# Side-chain swaps in a nanobody against a DUF4258 protein

The target was a bacterial DUF4258 domain-containing protein: MRHILDAVRRAASTKLLFLPHAIRQMARPATMISAREVERAVAEGQIIEDYPEDVRGPSCLMLGSGEGRPIHVVCSPKDEYLAIITAYVPDPSQWSPDFRRRVP

The starting binder was a nanobody: QVQLQESGGGLVQPGGSLRLSCAASGFTFDDYEDSWVRQAPGEGREWVSDIDWDGIFTYYADSVKGRFTIARDNVKNTLYLLMDSLKSDDTAVYYCARTVFDDRRQLITYYWGQGTQVTVSS

Backbone model:
């Protein structure tokens, strides 16, 4: 758990690589998430879900604070970069009020 | 109901070529990315390559860059891995995998095939 956070922090300090789905989600007009918001979320945010069996190697979902709103970021740390798999503003209908747990 | 099925593995000499196929069926989402992942004997899984749903963006692990090509045929719903200049280090079970993005539920689901064996030996 804490080991992937250390890997995420190290990878993020080197470089972020935004994958195509993440770019599409970030560019959605209703939310418009900047690269800076993602950068802050992975640098300062908390891991709320782990995905050790991700196809790309271990990955996690992070909760961070964007510019006036919560941001979810799914990322996978690599040796020389942090891969950003997706990013979105959590939908209150899908997530608990603190955006840390999924609604059943 | 959803299924990924690999084929095309086999025995090949070093320097040889091979084409793997992965047939996808039963999927209803159209926001996904496909991957090849391999596992050598006694090793963990190693990501090989990704391709997005429309085939425009491709990514490769450094270990295969320049030798392997990922491609897809959306009419046949089939993913390919074209492998050239094969080395003994490429010996592994090769899996295709699909990452499906359900943006409405903000949920990511991973699907795996059963694998196909590639053996490179002289």
């Amino acid at each position: 758990m804490r080991h992937i956070l250390d890997a995420v922090r190290r990878a993020a300090s080197t470089k972020l690589l935004f994958l195509p789905h993440a770019i599409r989600q970030m560019a959605r007009p209703a939310t418009m998430i900047s690269a800076r918001e993602v950068e802050r979320a992975v640098a300062e945010g908390q891991i709320i879900e782990d995905y050790p069996e991700d196809v790309r190697g271990p990955s996690c979902l992070m909760l961070g604070s964007g510019e006036g709103r919560p941001i979810h970021v799914v990322c996978s740390p690599k040796d020389e970069y942090l891969a950003i798999i997706t990013a979105y503003v959590p939908d209150p209908s899908q997530w608990s009020p603190d955006f840390r747990r999924r609604v059943p | 109901q959803v299924q990924l099925q690999e084929s095309g593995g086999g025995l090949v000499q070093p320097g040889g070529s091979l084409r793997l196929s992965c047939a996808a069926s039963g999927f209803t989402f159209d926001d996904y990315e496909d991957s090849w992942v391999r596992q050598a004997p006694g090793e963990g899984r190693e990501w090989v390559s990704d391709i997005d749903w429309d085939g425009i963006f491709t990514y490769y692990a450094d270990s295969v860059k320049g030798r392997f090509t990922i491609a897809r045929d959306n009419v046949k719903n089939t993913l390919y891995l074209l492998m050239d200049s094969l080395k003994s280090d490429d010996t592994a079970v090769y899996y295709c995998a699909r990452t499906v993005f359900d943006d409405r539920r903000q949920l990511i689901t991973y699907y795996w095939g059963q694998g196909t064996q590639v053996t490179v030996s002289s």

The site ran from a target helix bearing Pro20, His21 and Arg24, across strand residues such as Val74, Ile85 and Tyr88, to loops carrying Asp54, Val55 and Arg56 and the stretch from Val89 to Trp95. The nanobody met it with its framework and all three binding loops, CDR1 to CDR3. Numbering is sequential along each chain and follows no antibody scheme.

All structures were predicted, and changes in binding were computed from them rather than measured. Each mutant was compared with the parent sequence, meaning the best design up to that point.

1. In CDR3, threonine 99 was changed to leucine and glutamine 106 to alanine. Thr99 had hydrogen-bonded to target Arg56, while Gln106 had rested against target Tyr88 and Pro90 and bonded to Trp95 and the backbone of Val89 and Asp91. Predicted binding was greatly reduced, and the mutant could not be placed reliably on the target. Crowding at 99 or the loss of polar contacts at 106 may have been responsible.

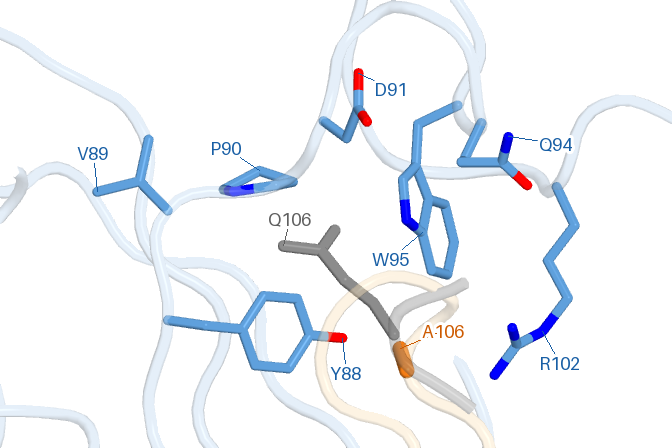
Glutamine 106 to alanine, with the old side chain gray, the new one orange and target residues, including Tyr88 and Trp95, blue. These views use one predicted model apiece and draw its polar contacts as dashes; only those that persist from model to model count as bonds in the text.

2. Aspartate 31 to asparagine in CDR1 was paired with arginine 104 to isoleucine in CDR3. Asp31 had formed a hydrogen bond to target His21 and a salt bridge to Arg24; Arg104 had only grazed target Gln94. Predicted binding was essentially unchanged, and the parent sequence was kept. Asn31 merely brushed His21, and Ile104 remained marginal, suggesting that the salt bridge was dispensable here.

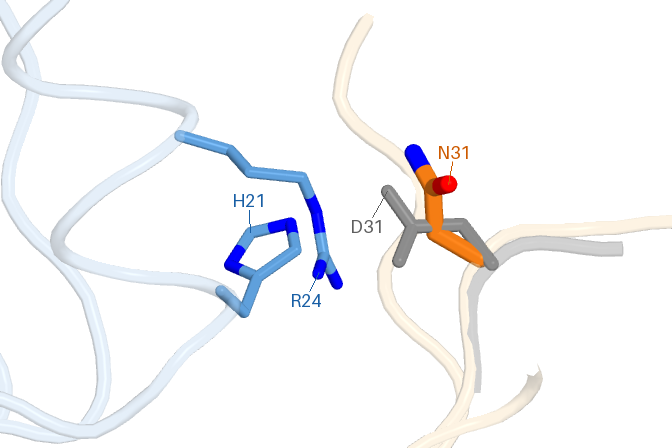
Aspartate 31 to asparagine, beside target His21 and Arg24.

3. This mutant combined phenylalanine 101 to tyrosine with leucine 107 to aspartate, both in CDR3. Phe101 had lain against target His21 and Ile85, and Leu107 had scarcely reached target Arg102. The pair ranked about level with the parent sequence and was set aside. Tyr101 kept the ring's contacts and Asp107 gained a salt bridge to Arg102, but binder Thr99 lost its bond to target Arg56. Gain and loss may have cancelled.

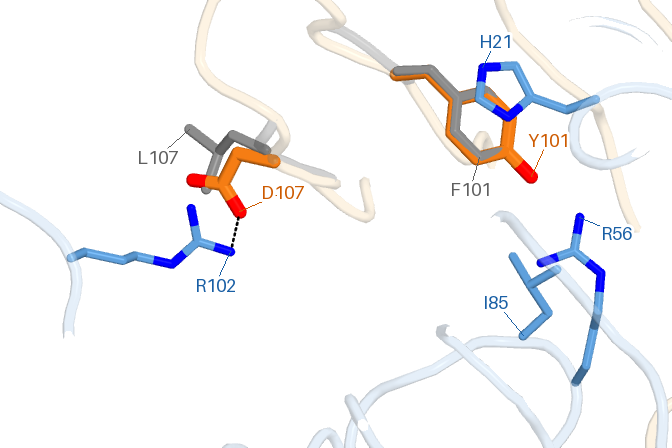
Phenylalanine 101 to tyrosine and leucine 107 to aspartate, with target His21, Arg56, Ile85 and Arg102.

4. Aspartate 103 to leucine accompanied glutamine 106 to tyrosine in CDR3. Asp103 had hydrogen-bonded to target His21 and Gln25, and Gln106 to the target loop around Asp91. The modelled interface deteriorated. Leu103 touched its old partners and target Tyr88 without hydrogen bonds, while Tyr106 spread onto target Gln94 and Trp95 but gave up the bonds to Val89 and Trp95. Lost polar pairing at 103 was a plausible cost, although that swap was not tested alone.

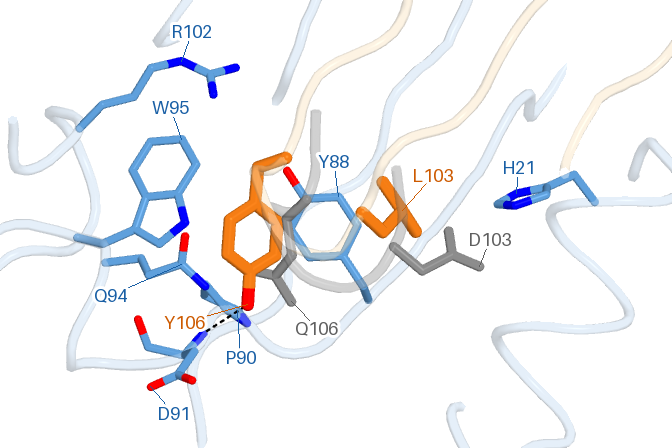
Aspartate 103 to leucine and glutamine 106 to tyrosine, near target His21, Tyr88 and Trp95.

5. Glutamate 33 to tyrosine in CDR1 came with tyrosine 110 to asparagine in CDR3. Glu33 had made a salt bridge to target Arg56; Tyr110 had contacted target Asp54 and Val55. Predicted affinity increased, and this mutant became the parent sequence. Tyr33 lay along target Leu19, Pro20 and His21, bonding to the His21 backbone, while Asn110 preserved a hydrogen bond to Asp54 and the contact with Val55. Either an uncharged residue at 33 or a smaller one at 110 could have helped.

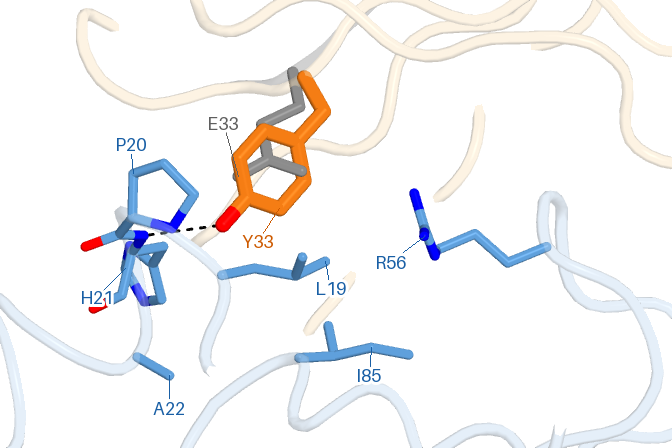
Glutamate 33 to tyrosine, among target Leu19, Pro20, His21 and Arg56.

6. Tyrosine 33 was swapped to leucine, and glutamine 106 to tyrosine. The old residues had engaged the target around Pro20 and Asp91, respectively. The mutant was expected to be a stronger binder, and both swaps were carried forward. Leu33 only skimmed target Leu19 and Arg56. Tyr106 covered target Tyr88, Pro90, Asp91, Gln94 and Trp95, and the backbone of binder Arg104 gained a bond to Gln94. The contacts alone did not reveal which swap mattered.

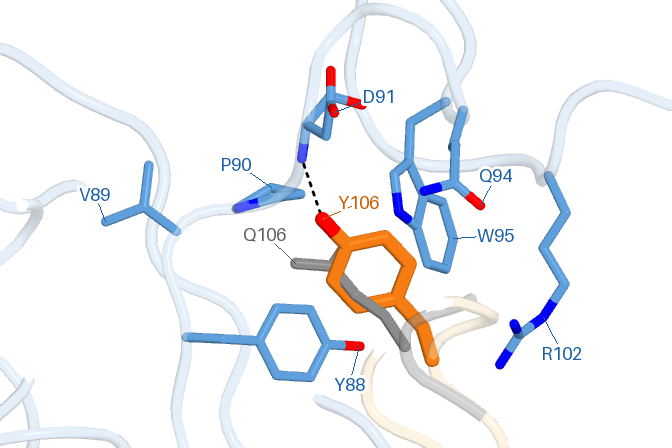
Glutamine 106 to tyrosine, with target Tyr88, Asp91, Gln94 and Trp95.

7. Aspartate 52 to valine in CDR2 was joined by arginine 104 to asparagine. Asp52 had touched target Pro20 and formed a salt bridge with Arg24, while Arg104 had bonded through its backbone to target Gln94. This mutant ranked worse. Asn104 retained the backbone bond, and Val52 kept only the Pro20 contact. A branched, nonpolar side chain may have been ill suited to the polar surroundings of position 52.

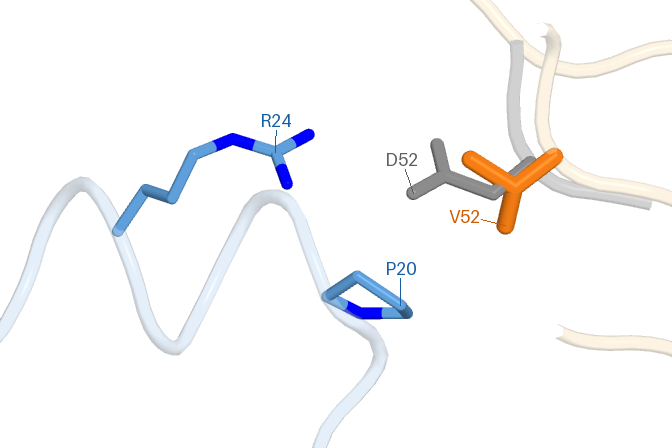
Aspartate 52 to valine, beside target Pro20 and Arg24.

8. The next swaps were phenylalanine 57 to methionine in CDR2 and tyrosine 106 to asparagine. Phe57 had leaned on target Pro20, and Tyr106 on the surface from target Tyr88 to Trp95. Predicted affinity hardly moved, so neither was adopted. Met57 still met Pro20. Asn106 covered less surface but hydrogen-bonded to target Trp95 and the Asp91 backbone, perhaps offsetting that loss and the loss of backbone bonds from binder Arg104 and Arg105.

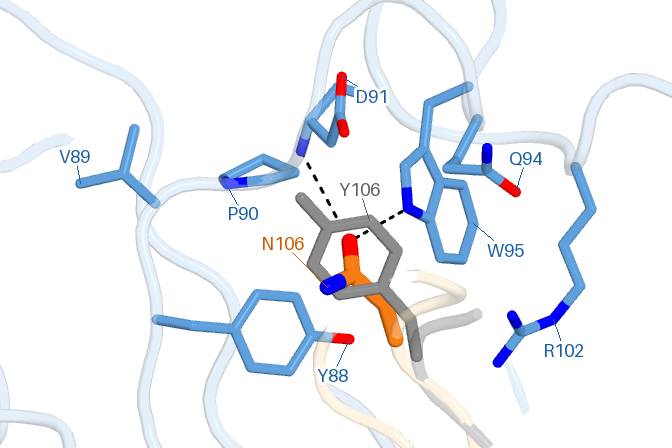
Tyrosine 106 to asparagine, near target Tyr88, Asp91 and Trp95.

9. Within CDR3, tyrosine 106 to valine was combined with isoleucine 108 to phenylalanine. Tyr106 had spanned the target's Asp91 loop, and Ile108 had sat against target Val74. The modelled interface deteriorated sharply. Val106 reached only target Tyr88, Phe108 lay instead against target Tyr51 and Asp54, and binder Asp103 and Arg104 lost hydrogen bonds. A short nonpolar residue at 106, an oversized one at 108, or both probably unsettled CDR3.

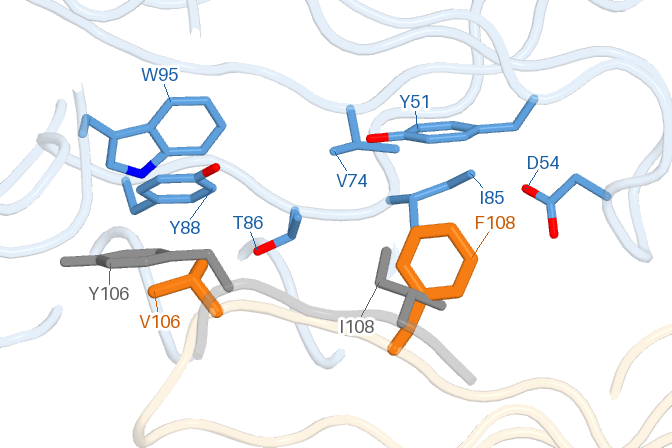
Tyrosine 106 to valine and isoleucine 108 to phenylalanine, with target Tyr51, Asp54, Val74 and Tyr88.

10. Leucine 33 to aspartate was tested with tyrosine 106 to glutamine. Leu33 had made glancing contact with target Leu19 and Arg56, and Tyr106 broad contact around target Asp91. Predicted binding was reduced. Gln106 recovered its original hydrogen bonds and Asp33 formed a salt bridge to Arg56, but binder Asp31 and Asp52 lost contacts with the target helix. Another carboxylate among the binder's nearby acids may have cost more than the bridge repaid.

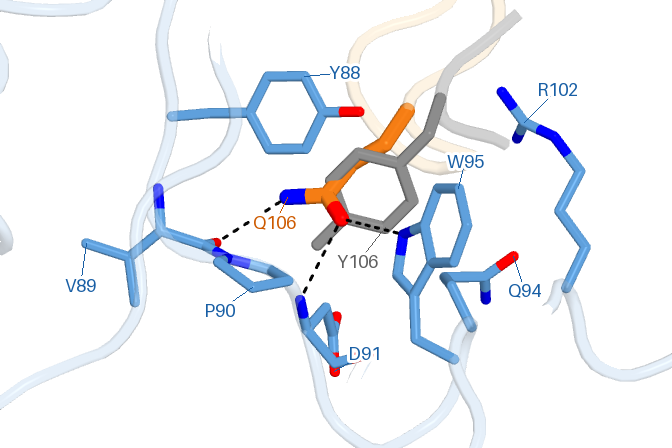
Tyrosine 106 to glutamine, beside target Val89, Asp91 and Trp95.

11. Tyrosine 106 to glutamine was then made alone, removing the ring that had rested on target Gln94 and Trp95. The mutant ranked about the same, and Tyr106 stayed. Glutamine's bonds to Trp95 and the target Val89 backbone apparently matched the value of the ring's wider coverage. This pointed to position 33 as the source of both the gain in mutant 6 and the decline in mutant 10.

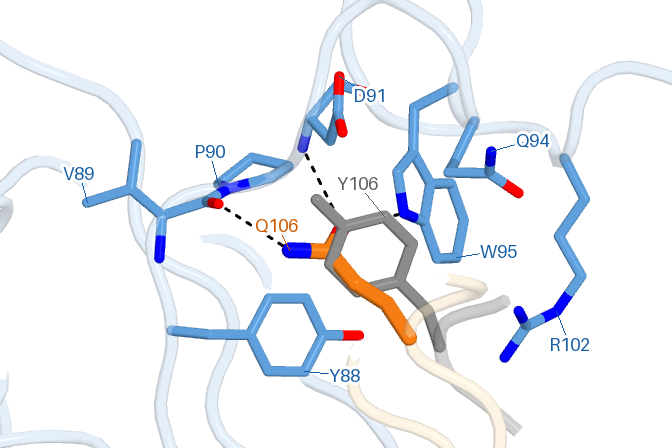
Tyrosine 106 to glutamine, with target Tyr88, Val89, Gln94 and Trp95.

12. In CDR2, aspartate 52 to leucine was paired with tryptophan 53 to leucine. Asp52 had contacted target Pro20 and Arg24, while Trp53 had just reached Arg24. Predicted affinity decreased. Both leucines settled on Pro20, the salt bridge disappeared, and binder Tyr59 lost its own contact with that proline. As with valine, a nonpolar residue at 52 seemed unfavorable, though neither mutant isolated it.

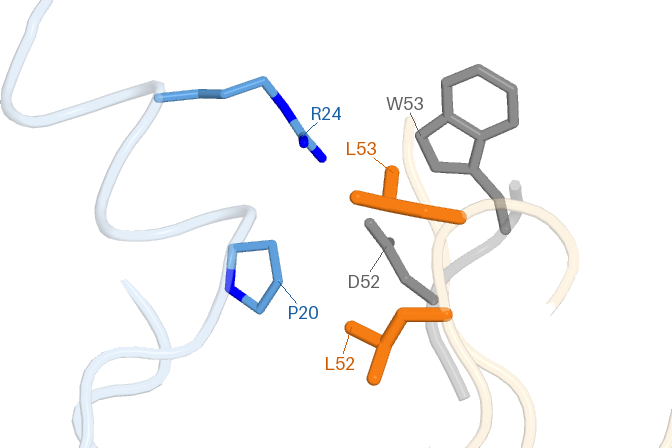
Aspartate 52 to leucine and tryptophan 53 to leucine, near target Pro20 and Arg24.

13. Tryptophan 53, at the fringe of the interface by target Arg24, was changed to lysine. The modelled interface improved, and the swap entered the parent sequence. Lys53 made no lasting contact with the target, and binder Asp52 lost its salt bridge to Arg24, so the contacts did not explain the gain. The result did suggest that losing this bridge was not in itself what had hurt mutants 7 and 12.

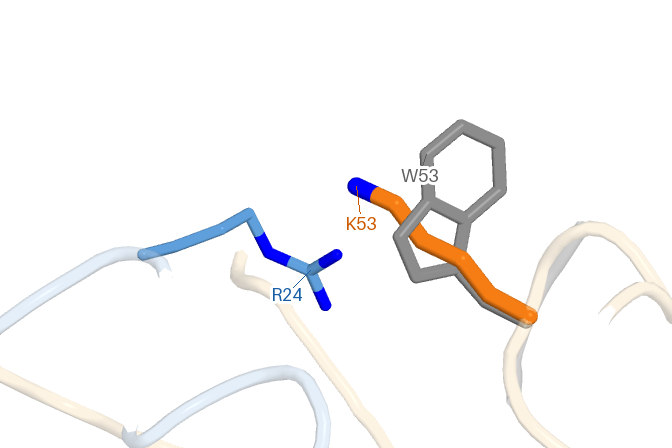
Tryptophan 53 to lysine, beside target Arg24.

14. Threonine 99 to phenylalanine altered a CDR3 residue that by now only brushed target Val55. The mutant was expected to be a much weaker binder. Phe99 pressed against target Asp54, Val55 and Ile85, while binder Ile108 lost contact with target Val74. The ring probably took up space that CDR3 needed to seat itself, consistent with the result for leucine in mutant 1.

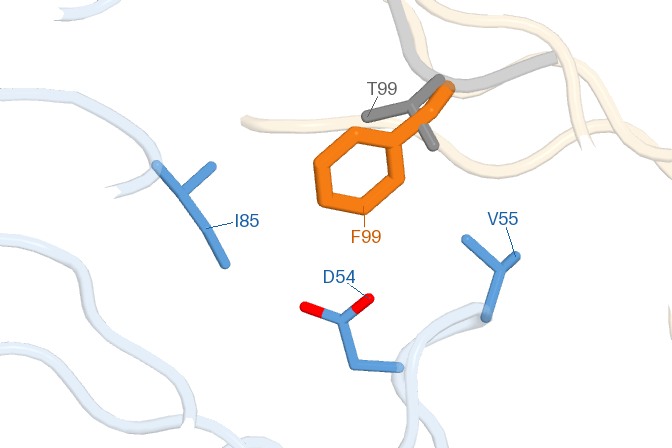
Threonine 99 to phenylalanine, among target Asp54, Val55 and Ile85.

15. Aspartate 31 to tryptophan replaced the CDR1 partner of target His21 and Arg24. Predicted affinity decreased steeply. Trp31 lay against both residues and target Pro20 without polar bonds, and binder Tyr106 lost contact with target Pro90. Because asparagine had given up the same bonds with little effect, bulk was the likelier cause.

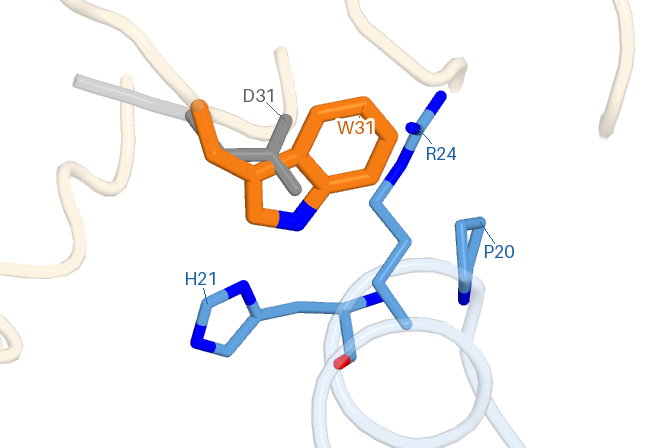
Aspartate 31 to tryptophan, with target Pro20, His21 and Arg24.

16. Tyrosine 59 to arginine in CDR2 was combined with phenylalanine 101 to leucine. Tyr59 had covered target Leu17, Leu19 and Pro20, and Phe101 had spanned target His21 and Ile85. The mutant ranked far worse. Arg59 exchanged its hydrophobic contacts for a hydrogen bond to target Tyr81, and Leu101 no longer reached Ile85. Binder Asp50 and Asn110 also lost their polar links to target Arg56 and Asp54. Either ring, or both, may have supported the surrounding interface.

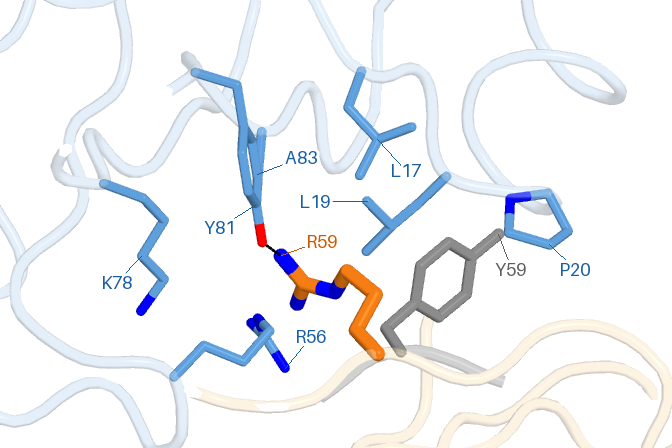
Tyrosine 59 to arginine, near target Leu17, Leu19, Pro20 and Tyr81.

Mutant 13 was the best of the series. It differed from the start by Leu33, Lys53, Tyr106 and Asn110, its interface was predicted with confidence, and its predicted binding was greatly improved.

Its sequence was: QVQLQESGGGLVQPGGSLRLSCAASGFTFDDYLDSWVRQAPGEGREWVSDIDKDGIFTYYADSVKGRFTIARDNVKNTLYLLMDSLKSDDTAVYYCARTVFDDRRYLITNYWGQGTQVTVSS

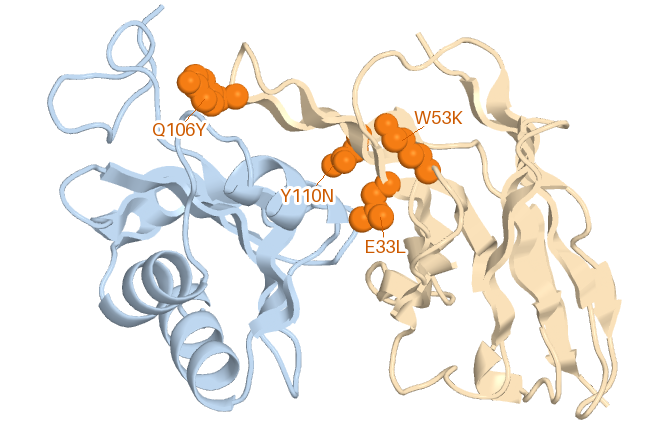
The final complex, with the target pale blue, the binder pale orange and side chains that differ from the start as orange spheres.

For this target, the predictions favored a binder that covered its hydrophobic patches: Val37, Trp47, Ala97 and Trp112 around target Val55, Tyr59 over target Leu17 to Pro20, an aromatic ring at 101 against target His21 and Ile85, and Ile108 on target Val74. Polar support came from binder Asp50, Asp103 and Asn110, paired with target Arg56, His21 and Asp54, respectively. Binder position 106 accepted tyrosine, glutamine or asparagine, each able to bond to the target Asp91 backbone, and position 57 accepted phenylalanine or methionine. Several of these preferences rested on paired swaps or on contacts alone.

The predictions also favored leucine over aspartate or tyrosine at binder position 33, and lysine over tryptophan at 53. They argued against bulky rings at 31 and 99 and, less certainly, against a ring at 108, arginine at 59 and aliphatic residues at 52, 103 and 106. An added salt bridge or a wider contact was no guarantee of better predicted binding, especially when other residues lost their hold.